A binder for a site built mostly from helices has to solve two chemical problems at once: covering the exposed leucines and aromatic rings, and satisfying the polar side chains scattered among them. The target here was the flagellar protein FlgN from Pantoea, and the binder was a nanobody. All structures and binding effects below were computed, and none was measured.

Target sequence: MSDTRERVKILLLDIKQDTQRYDGLTALLQQQREAMIAGNADALQQINAALLPLYQQLNDAALRRSDILQALKLASDSQGITQLLRYLPVPLAQQVESWWRTLEINARECQQLNARNGVLLTMQQETLESLTGAPSRTFVYSR

Starting nanobody: EVQLVESGGGVVQPGGSLRLSCVASRIAISSLVIAWYRQTPGNQRDWLATIFVAGAINYADSVKGRFTVSRDNAKNTVYLQMNSLRPEDTALYYCRDLVYPYWGQGTLVTVSS

Predicted structure:
Amino acid sequence: MSDTRERVKILLLDIKQDTQRYDGLTALLQQQREAMIAGNADALQQINAALLPLYQQLNDAALRRSDILQALKLASDSQGITQLLRYLPVPLAQQVESWWRTLEINARECQQLNARNGVLLTMQQETLESLTGAPSRTFVYSR
Amino acid sequence: EVQLVESGGGVVQPGGSLRLSCVASRIAISSLVIAWYRQTPGNQRDWLATIFVAGAINYADSVKGRFTVSRDNAKNTVYLQMNSLRPEDTALYYCRDLVYPYWGQGTLVTVSS
């Protein structure tokens, strides 16, 4: 009983933190695009270095969420979150639902930003290749 | 909604090879940051490799040299080529979009003689 309550607390904190992480990711991806357009290699390198740990944090939180939902005998997707909300007091359930919807919206926006930045990077690499004859540079995150 | 589906798992002898597939629907695979993971019995999931939108690939030290990631945009697929397989590679293998908050079902690989 107390172990179940503790798992739920961890899950809800992770969801809240993930909404903030996705806000940070959105901002970094927008800054990445601006740096690409401006040709600011130093800014781009700093932004790419900040992206990697954020991706790791999002992935780690998704792992914990899936493991906790499975331990609670719930689906490990959005249906599992919906099922969980039925067991929470109404004010908390409403807050968690709001965080989850924001998380889903932000994740889709980040996918779209990633796709657009990838196209821009490919265009810049092809343009540089046509001007110099050098092989294209791949977009690389530092580790 | 966007889905990634893993396939290509199976039973293979030690020293063998197997290629796993991660097929995307409703979005171009080239637009995604795709990572491969595995979950061994009784353990947490281990990160194996990530392919980024521009094509750069990072590998975990534990699989570097044995596993290779590739992407085929025409088939909307990312592959995990696994060579020199060992019994400890027996696991449920997943691919994941690092931005998207959901996990797939995975594909089971069993390495046994």
């Amino acid at each position: 009983m107390s172990d179940t309550r503790e798992r739920v607390k961890i899950l809800l904190l992770d969801i809240k933190q993930d909404t903030q992480r996705y806000d940070g990711l959105t901002a970094l991806l927008q800054q990445q695009r601006e740096a690409m357009i401006a040709g600011n290699a130093d800014a781009l390198q700093q932004i790419n270095a900040a992206l990697l740990p954020l991706y790791q944090q999002l992935n780690d939180a998704a792992l914990r969420r899936s493991d906790i939902l499975q331990a609670l005998k719930l689906a490990s997707d959005s249906q599992g979150i919906t099922q969980l909300l039925r067991y929470l007091p109404v004010p908390l359930a409403q807050q968690v639902e709001s965080w989850w919807r924001t998380l889903e919206i932000n994740a889709r926006e980040c996918q779209q930003l990633n796709a657009r930045n990838g196209v821009l990077l490919t265009m810049q690499q092809e343009t540089l290749e046509s001007l110099t004859g050098a092989p294209s540079r791949t977009f690389v995150y530092s580790r | 909604e966007v889905q990634l589906v893993e396939s290509g798992g199976g039973v293979v002898q030690p020293g063998g090879s197997l290629r796993l597939s991660c097929v995307a629907s409703r979005i171009a695979i080239s637009s995604l940051v795709i990572a491969w993971y595995r979950q061994t019995p009784g353990n947490q999931r281990d990160w194996l490799a990530t392919i980024f939108v521009a094509g750069a690939i990072n590998y975990a030290d534990s699989v570097k040299g044995r596993f290779t990631v590739s992407r085929d945009n025409a088939k909307n697929t990312v592959y995990l080529q696994m060579n020199s397989l060992r019994p400890e590679d027996t696991a449920l293998y997943y691919c994941r979009d690092l931005v998207y908050p959901y996990w797939g079902q995975g594909t089971l690989v069993t390495v046994s003689s």

Numbering runs sequentially along each chain rather than by an antibody scheme. Mutations are always in the binder, and the parent sequence means the best design at that point.

The first candidate was Leu32Ala/Asn58Trp/Pro101Met. Leu32 in CDR1 had no steady partner, Asn58 in CDR2 lay against target Arg143, and Pro101 in CDR3 touched target Leu103 and Ala107 while its backbone hydrogen-bonded to Arg65. Once these mutations were made, the binder was predicted to grip far more loosely than the parent sequence. It could not be placed reliably, and no single mutation could be blamed.

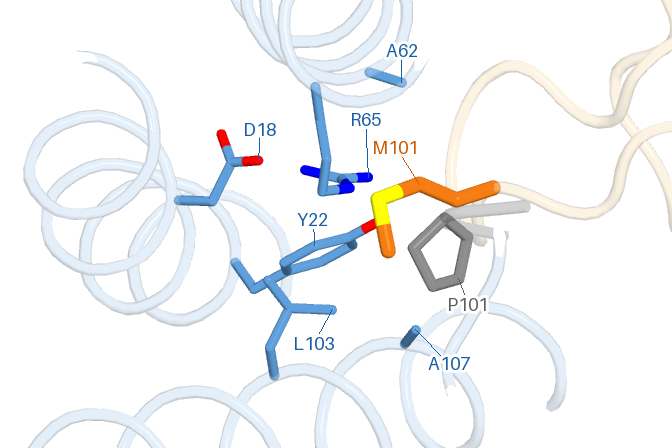
Pro101Met on the parent's pose near target Arg65, Leu103 and Ala107, with the old side chain gray, the new one orange and target residues blue. Each close-up shows one of several predicted models, with close polar atoms joined by dashes; the text goes by what most predictions agree on, which may be fewer bonds.

Val53Leu/Tyr100Phe/Pro101Leu changed the same proline along with Val53 in CDR2, which grazed target Asn114 and Gly118, and Tyr100 in CDR3, which grazed target Tyr22, Arg108 and Gln111. With these, the predicted hold loosened. No dependable pose emerged to explain why.

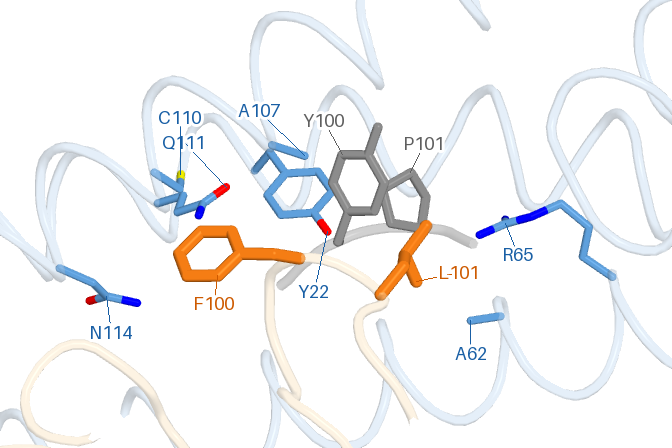
Pro101Leu and Tyr100Phe near target Tyr22, Arg65, Ala107 and Gln111.

Consider Ser31Thr/Ala56Ser/Tyr102Leu, one mutation in each CDR. Ser31 touched target Ala115, Ala56 touched target Val140, and Tyr102 covered target Asp77, Ser78 and Trp100 and hydrogen-bonded to Glu104. The set hurt predicted binding. Thr31 kept its partner and Ser56 moved to target Tyr141, but Leu102 found none. The pose shifted, giving binder Arg45 a salt bridge to target Asp67 and costing Pro101 its backbone bond. The CDR3 losses may have outweighed the gains.

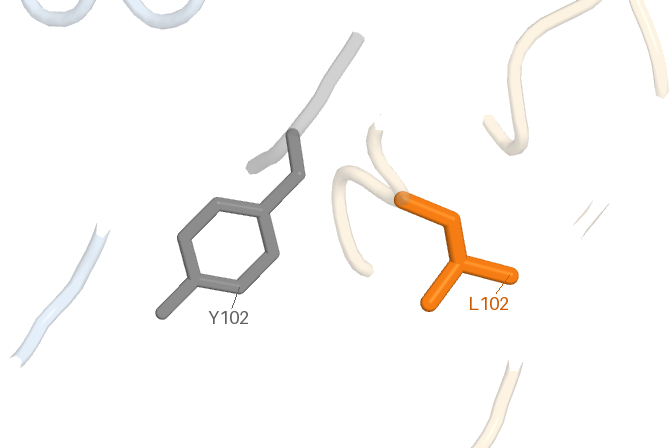
Tyr102Leu, with the parent laid onto the new pose.

Leu32His altered only the CDR1 leucine that lacked a steady contact. Once it was made, the modelled grip was much looser, with no reliable pose. The contacts did not explain this, though a rigid, polar ring may have fitted the loop poorly.

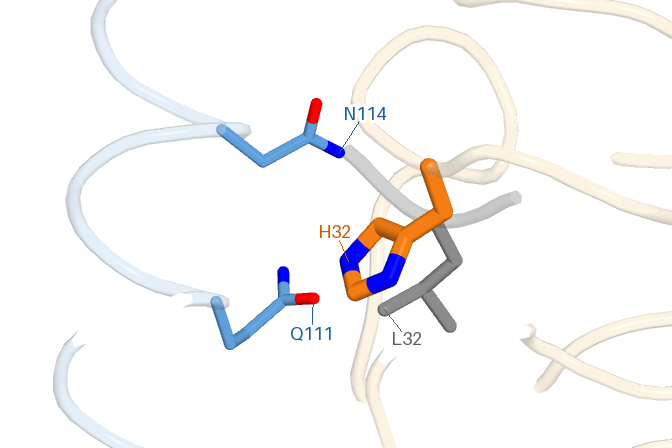
Leu32His beside target Gln111 and Asn114.

In Phe52Asn/Asn58Asp/Val99Ile, Phe52 of CDR2 had rested on target Leu52 and Tyr141, and Asn58 on target Arg143. Val99 of CDR3 had nestled among target Leu25, Tyr55, Ala107, Cys110 and Gln111, its backbone bonded to Tyr22. The predicted hold was essentially unchanged, and the parent sequence stayed. Both CDR2 positions lost their contacts, while Ile99 kept the bond and most of the packing. Either those CDR2 contacts mattered little or other changes offset their loss.

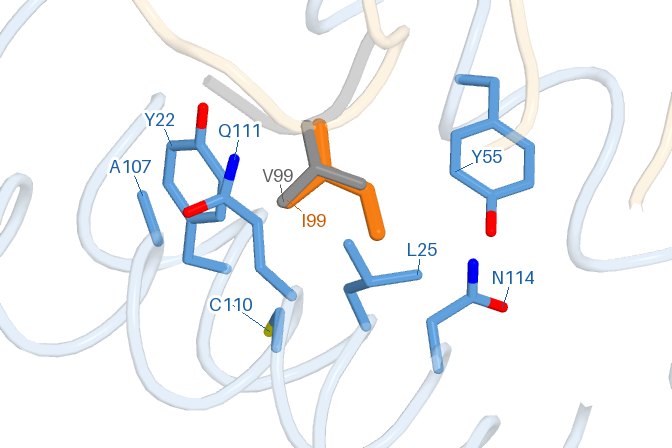
Val99Ile among target Tyr22, Leu25, Tyr55 and Cys110.

Next came Val53Lys/Asn58Gln/Leu98Ile. Val53 had only brushed target Asn114 and Gly118, Asn58 had met target Arg143, and Leu98 in CDR3 had lain on target Tyr55 and Asn59. This helped predicted binding and became the parent sequence. Lys53 hydrogen-bonded to both the backbone and side chain of target Asn114, Ile98 kept the leucine's partners, and Gln58 had none. Lysine's reach and donor group offered a plausible explanation, although that mutation was never tested alone.

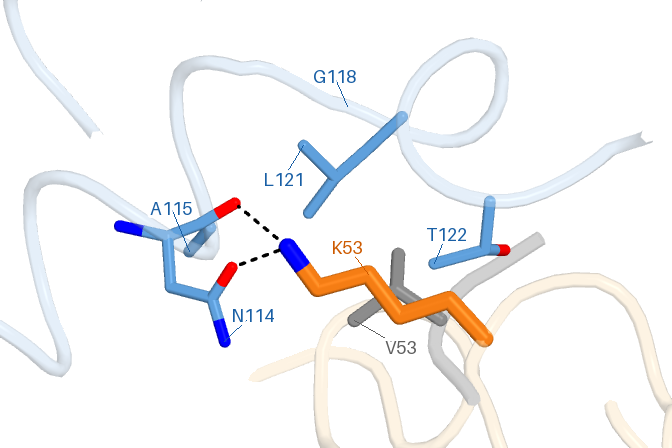
Val53Lys near target Asn114, Ala115 and Gly118.

Leu32Trp/Tyr100Thr/Pro101Gly replaced two residues that skimmed target Gln111, with Tyr100 also near target Tyr22, plus the proline seated on target Leu103 and Ala107. Once these were in, the binder was expected to grip far more loosely. No trustworthy pose resulted. Crowding in CDR1 and a floppier CDR3 were both possible causes.

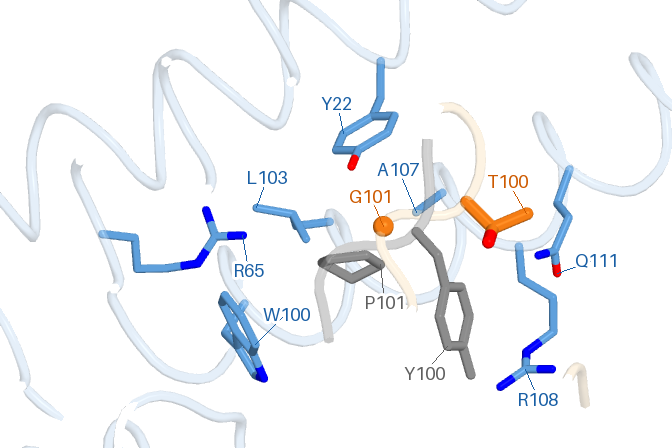
Pro101Gly and Tyr100Thr on the parent's pose near target Tyr22, Arg65, Leu103 and Ala107.

Tyr100Gly removed a ring that only lightly touched target Tyr22 and Gln111. With it, the computed hold loosened sharply. Gly100 made a backbone hydrogen bond to target Tyr22, but the pose shifted and framework Tyr37 lost its packing against target Asn59 and Leu63. Glycine frees the backbone, so the tyrosine had probably helped to shape the loop.

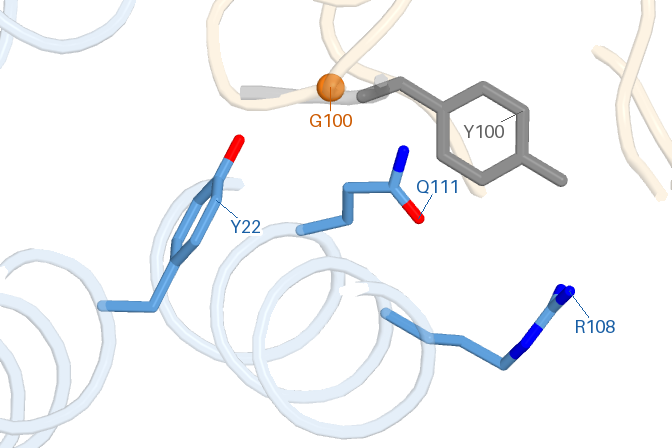
Tyr100Gly beside target Tyr22, Arg108 and Gln111.

Now take Ile27Leu/Ser31Asn/Tyr102Thr. Both CDR1 residues had touched target Ala115, while Tyr102 had contacted target Ser78 and bonded to Glu104. The trio improved predicted binding and was carried forward. Leu27 moved onto target Gln111, Asn31 stayed on target Ala115, Thr102 met target Trp100, and binder Tyr100 gained target Ala107. The loops may have seated better, and the bond to target Glu104 was evidently dispensable.

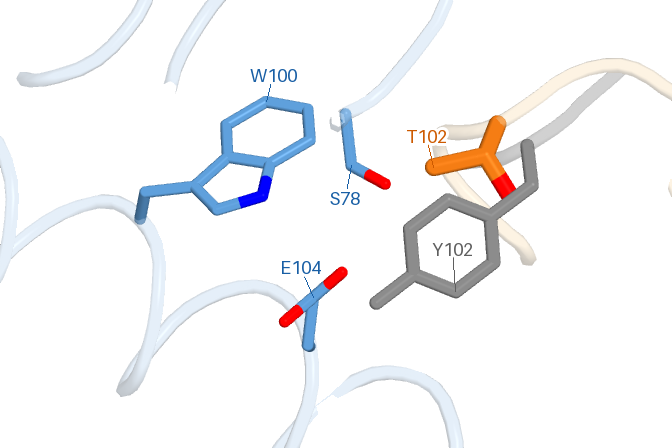
Tyr102Thr near target Ser78, Trp100 and Glu104.

Asn31Leu/Leu32Met/Pro101Arg changed the CDR1 residues next to target Ala115 and Gln111, and the proline, which now touched target Trp100 as well as Leu103 and Ala107. Once it was made, the predicted grip was looser than the parent's. The binder took a different pose, with Arg101 salt-bridged to target Asp23 and neither new CDR1 residue engaged. A long, charged side chain probably could not use the proline's nonpolar seat.

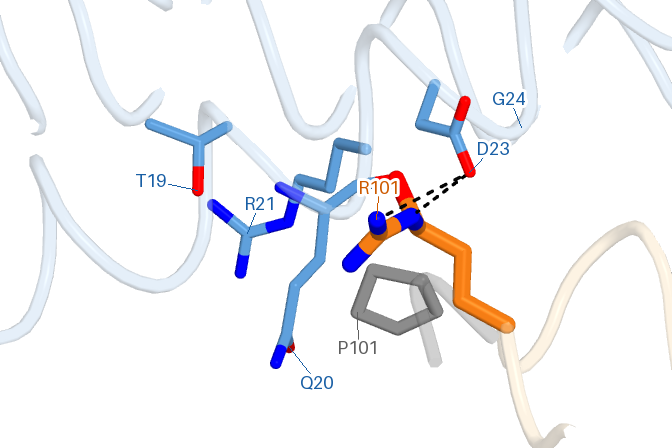
Pro101Arg near target Gln20 and Asp23, with the parent laid onto the new pose.

Pro101Trp changed only that proline, with its nonpolar contacts and backbone bond to target Arg65. With tryptophan there, the modelled hold loosened greatly. Trp101 had no steady contact, and neighbouring Thr102 lost target Trp100. Hydrophobicity alone seemed insufficient, perhaps because the indole was too large.

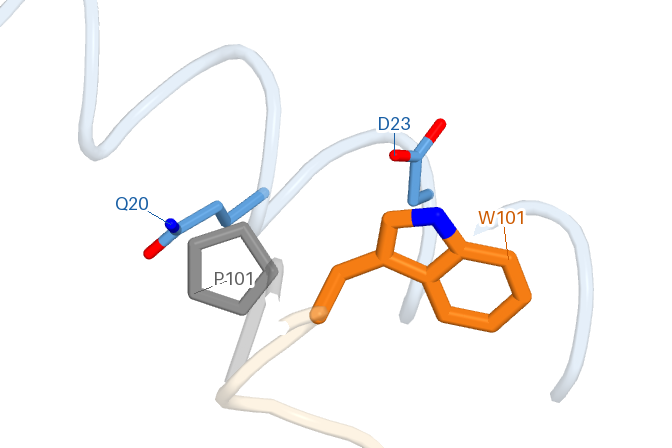
Pro101Trp near target Gln20 and Asp23, with the parent laid onto the new pose.

Then there was Val99Leu, at the valine lying against target Leu25, Tyr55 and Gln111. It hurt predicted binding. Leu99 kept the backbone bond to target Tyr22 and touched Tyr55 and Asn114, but lost Leu25 and Gln111. Isoleucine had preserved both, suggesting that this hollow preferred a side chain branched at the beta carbon.

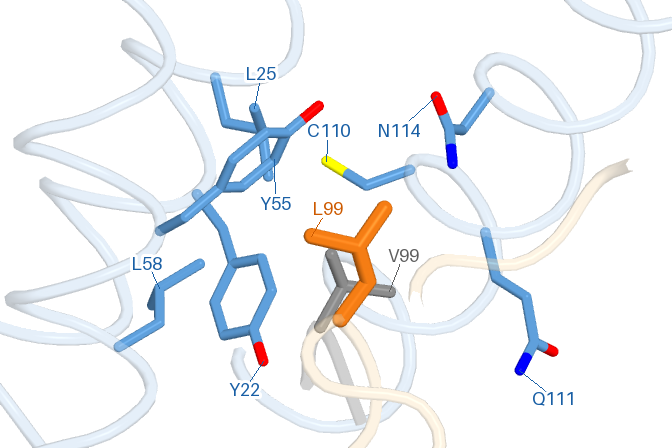
Val99Leu among target Tyr22, Leu25, Tyr55 and Asn114.

Asn31Ser/Arg96Lys/Thr102Leu replaced residues resting on target Ala115 and Trp100, along with the CDR3 arginine that hydrogen-bonded to target Asn59. After these mutations, the binder was predicted to grip much more loosely. Without a credible pose, the cause stayed unclear.

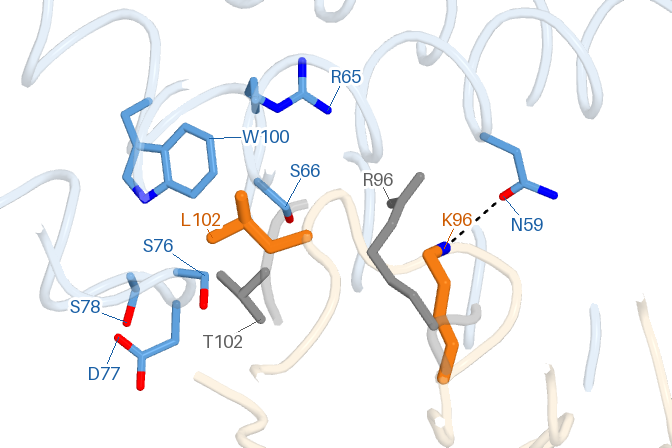
Thr102Leu and Arg96Lys near target Asn59, Asp77 and Trp100.

Pro101Asn put a small polar residue where proline met target Trp100, Leu103 and Ala107. With it, the predicted hold weakened severely. The binder adopted another pose, in which Asn101 merely brushed target Gln20 and Asp23. Since both a small and a large replacement had fared badly alone, proline's backbone constraint and compact nonpolar ring probably mattered beyond size.

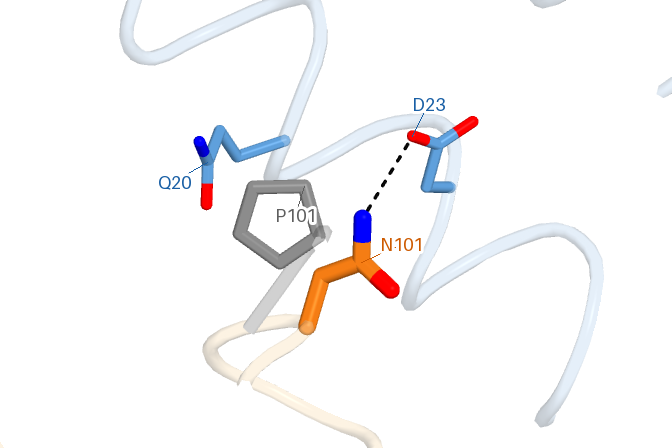
Pro101Asn near target Gln20 and Asp23, with the parent laid onto the new pose.

Turn to Leu27Tyr/Phe52Arg/Tyr100Phe, whose original residues lay on target Gln111, Leu52 and Ala107, respectively. It did heavy damage to predicted binding, and no pose was convincing. Putting a charge beside a target leucine may have contributed, but so could the bulkier residue 27 or the lost tyrosine hydroxyl.

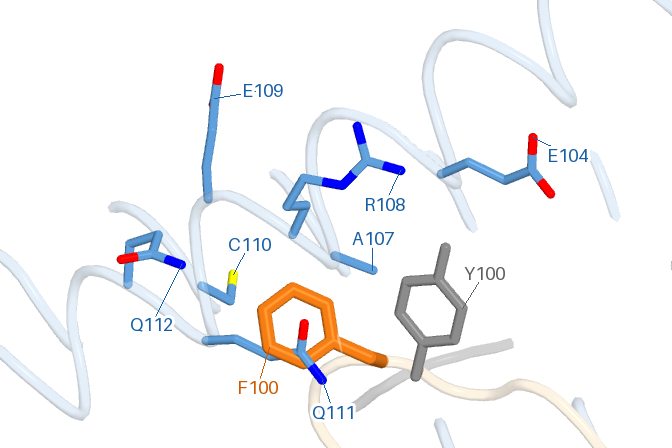
Tyr100Phe on the parent's pose near target Ala107, Arg108 and Gln111.

Arg96Lys/Tyr100Trp/Thr102Met altered the CDR3 partners of target Asn59, Ala107 and Trp100. Once it was made, the computed grip was far looser. Lys96 kept the hydrogen bond and both larger side chains touched more of the target, but the pose shifted. Framework Tyr37 lost its packing on target Asn59 and Leu63, and framework Gln39 its bond to target Gln70. Extra bulk in the loop may have levered the framework away.

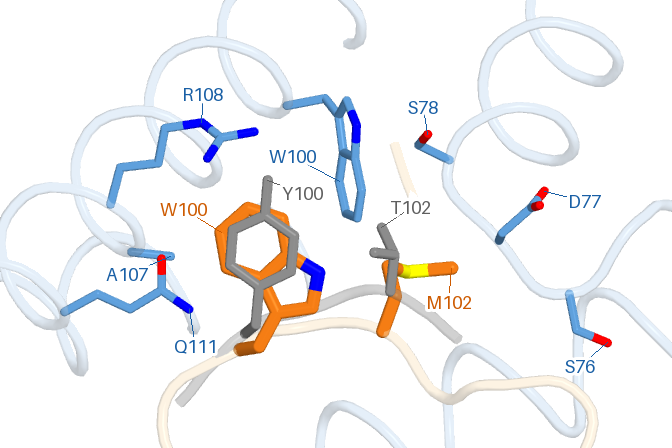
Tyr100Trp and Thr102Met near target Asp77, Trp100, Ala107 and Arg108.

In Leu32Ser/Lys53Leu/Pro101Lys, the leucine had skimmed target Gln111, the lysine had bonded to target Asn114, and the proline had occupied its usual nonpolar seat. With these mutations, the expected hold loosened drastically. No reliable structure emerged, though the result was consistent with the other proline replacements.

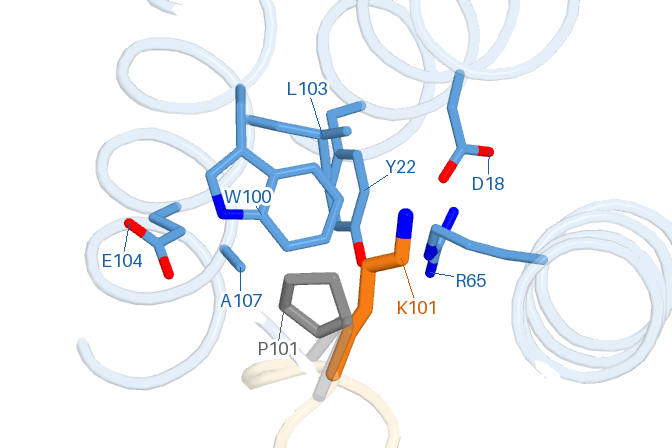
Pro101Lys on the parent's pose near target Arg65, Trp100, Leu103 and Ala107.

Consider Leu32Ala by itself, trimming the leucine that grazed target Gln111. It helped predicted binding and was kept. Ala32 only brushed target Asn114, but neighbouring Asn31 left target Ala115 and hydrogen-bonded to target Gln32 and the Asn114 backbone. Framework Asn43 gained a backbone bond to target Gln70, while Lys53 lost its bond to target Asn114. The smaller residue probably let CDR1 settle, which would also fit the poor result with histidine. The same mutation had appeared in the first candidate, where its companions or the different parent may have hidden its value.

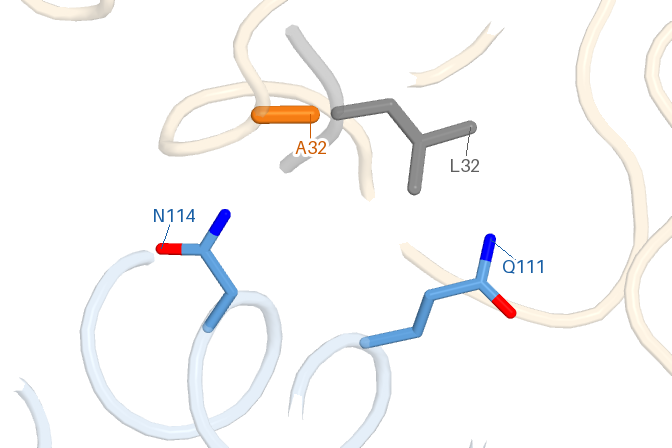
Leu32Ala beside target Gln111 and Asn114.

That candidate was the best overall. It carried Ile27Leu/Ser31Asn/Leu32Ala/Val53Lys/Asn58Gln/Leu98Ile/Tyr102Thr and was predicted to bind far better than the start, with a confidently modelled interface.

Final sequence: EVQLVESGGGVVQPGGSLRLSCVASRLAISNAVIAWYRQTPGNQRDWLATIFKAGAIQYADSVKGRFTVSRDNAKNTVYLQMNSLRPEDTALYYCRDIVYPTWGQGTLVTVSS

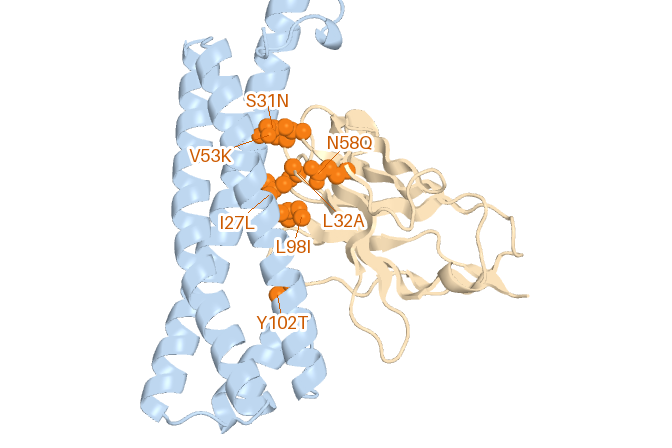
The final complex, with the target pale blue, the binder pale orange and side chains that differ from the start as orange spheres.

The predictions favored an interface centred on a well-shaped CDR3. That meant Arg96 and Asp97 hydrogen-bonding to target Asn59 and Gln111, an aliphatic residue 98 on target Tyr55, and a beta-branched residue 99 reaching target Leu25. They also favored tyrosine at 100 and, most consistently, proline at 101 against target Trp100, Leu103 and Ala107, with threonine accommodated at 102. In CDR1 they favored alanine at 32, beside an Asn31 able to hydrogen-bond. Leu27, Asn31, Lys53 and Thr102 all arrived in groups, so their individual worth remained uncertain.

The changes to avoid were replacing Pro101, or putting glycine at 100, leucine at 99 or histidine at 32. The predictions also argued against adding loop contacts at the expense of framework Tyr37 and Gln39, which held the body of the nanobody against target Asn59, Leu63 and Gln70.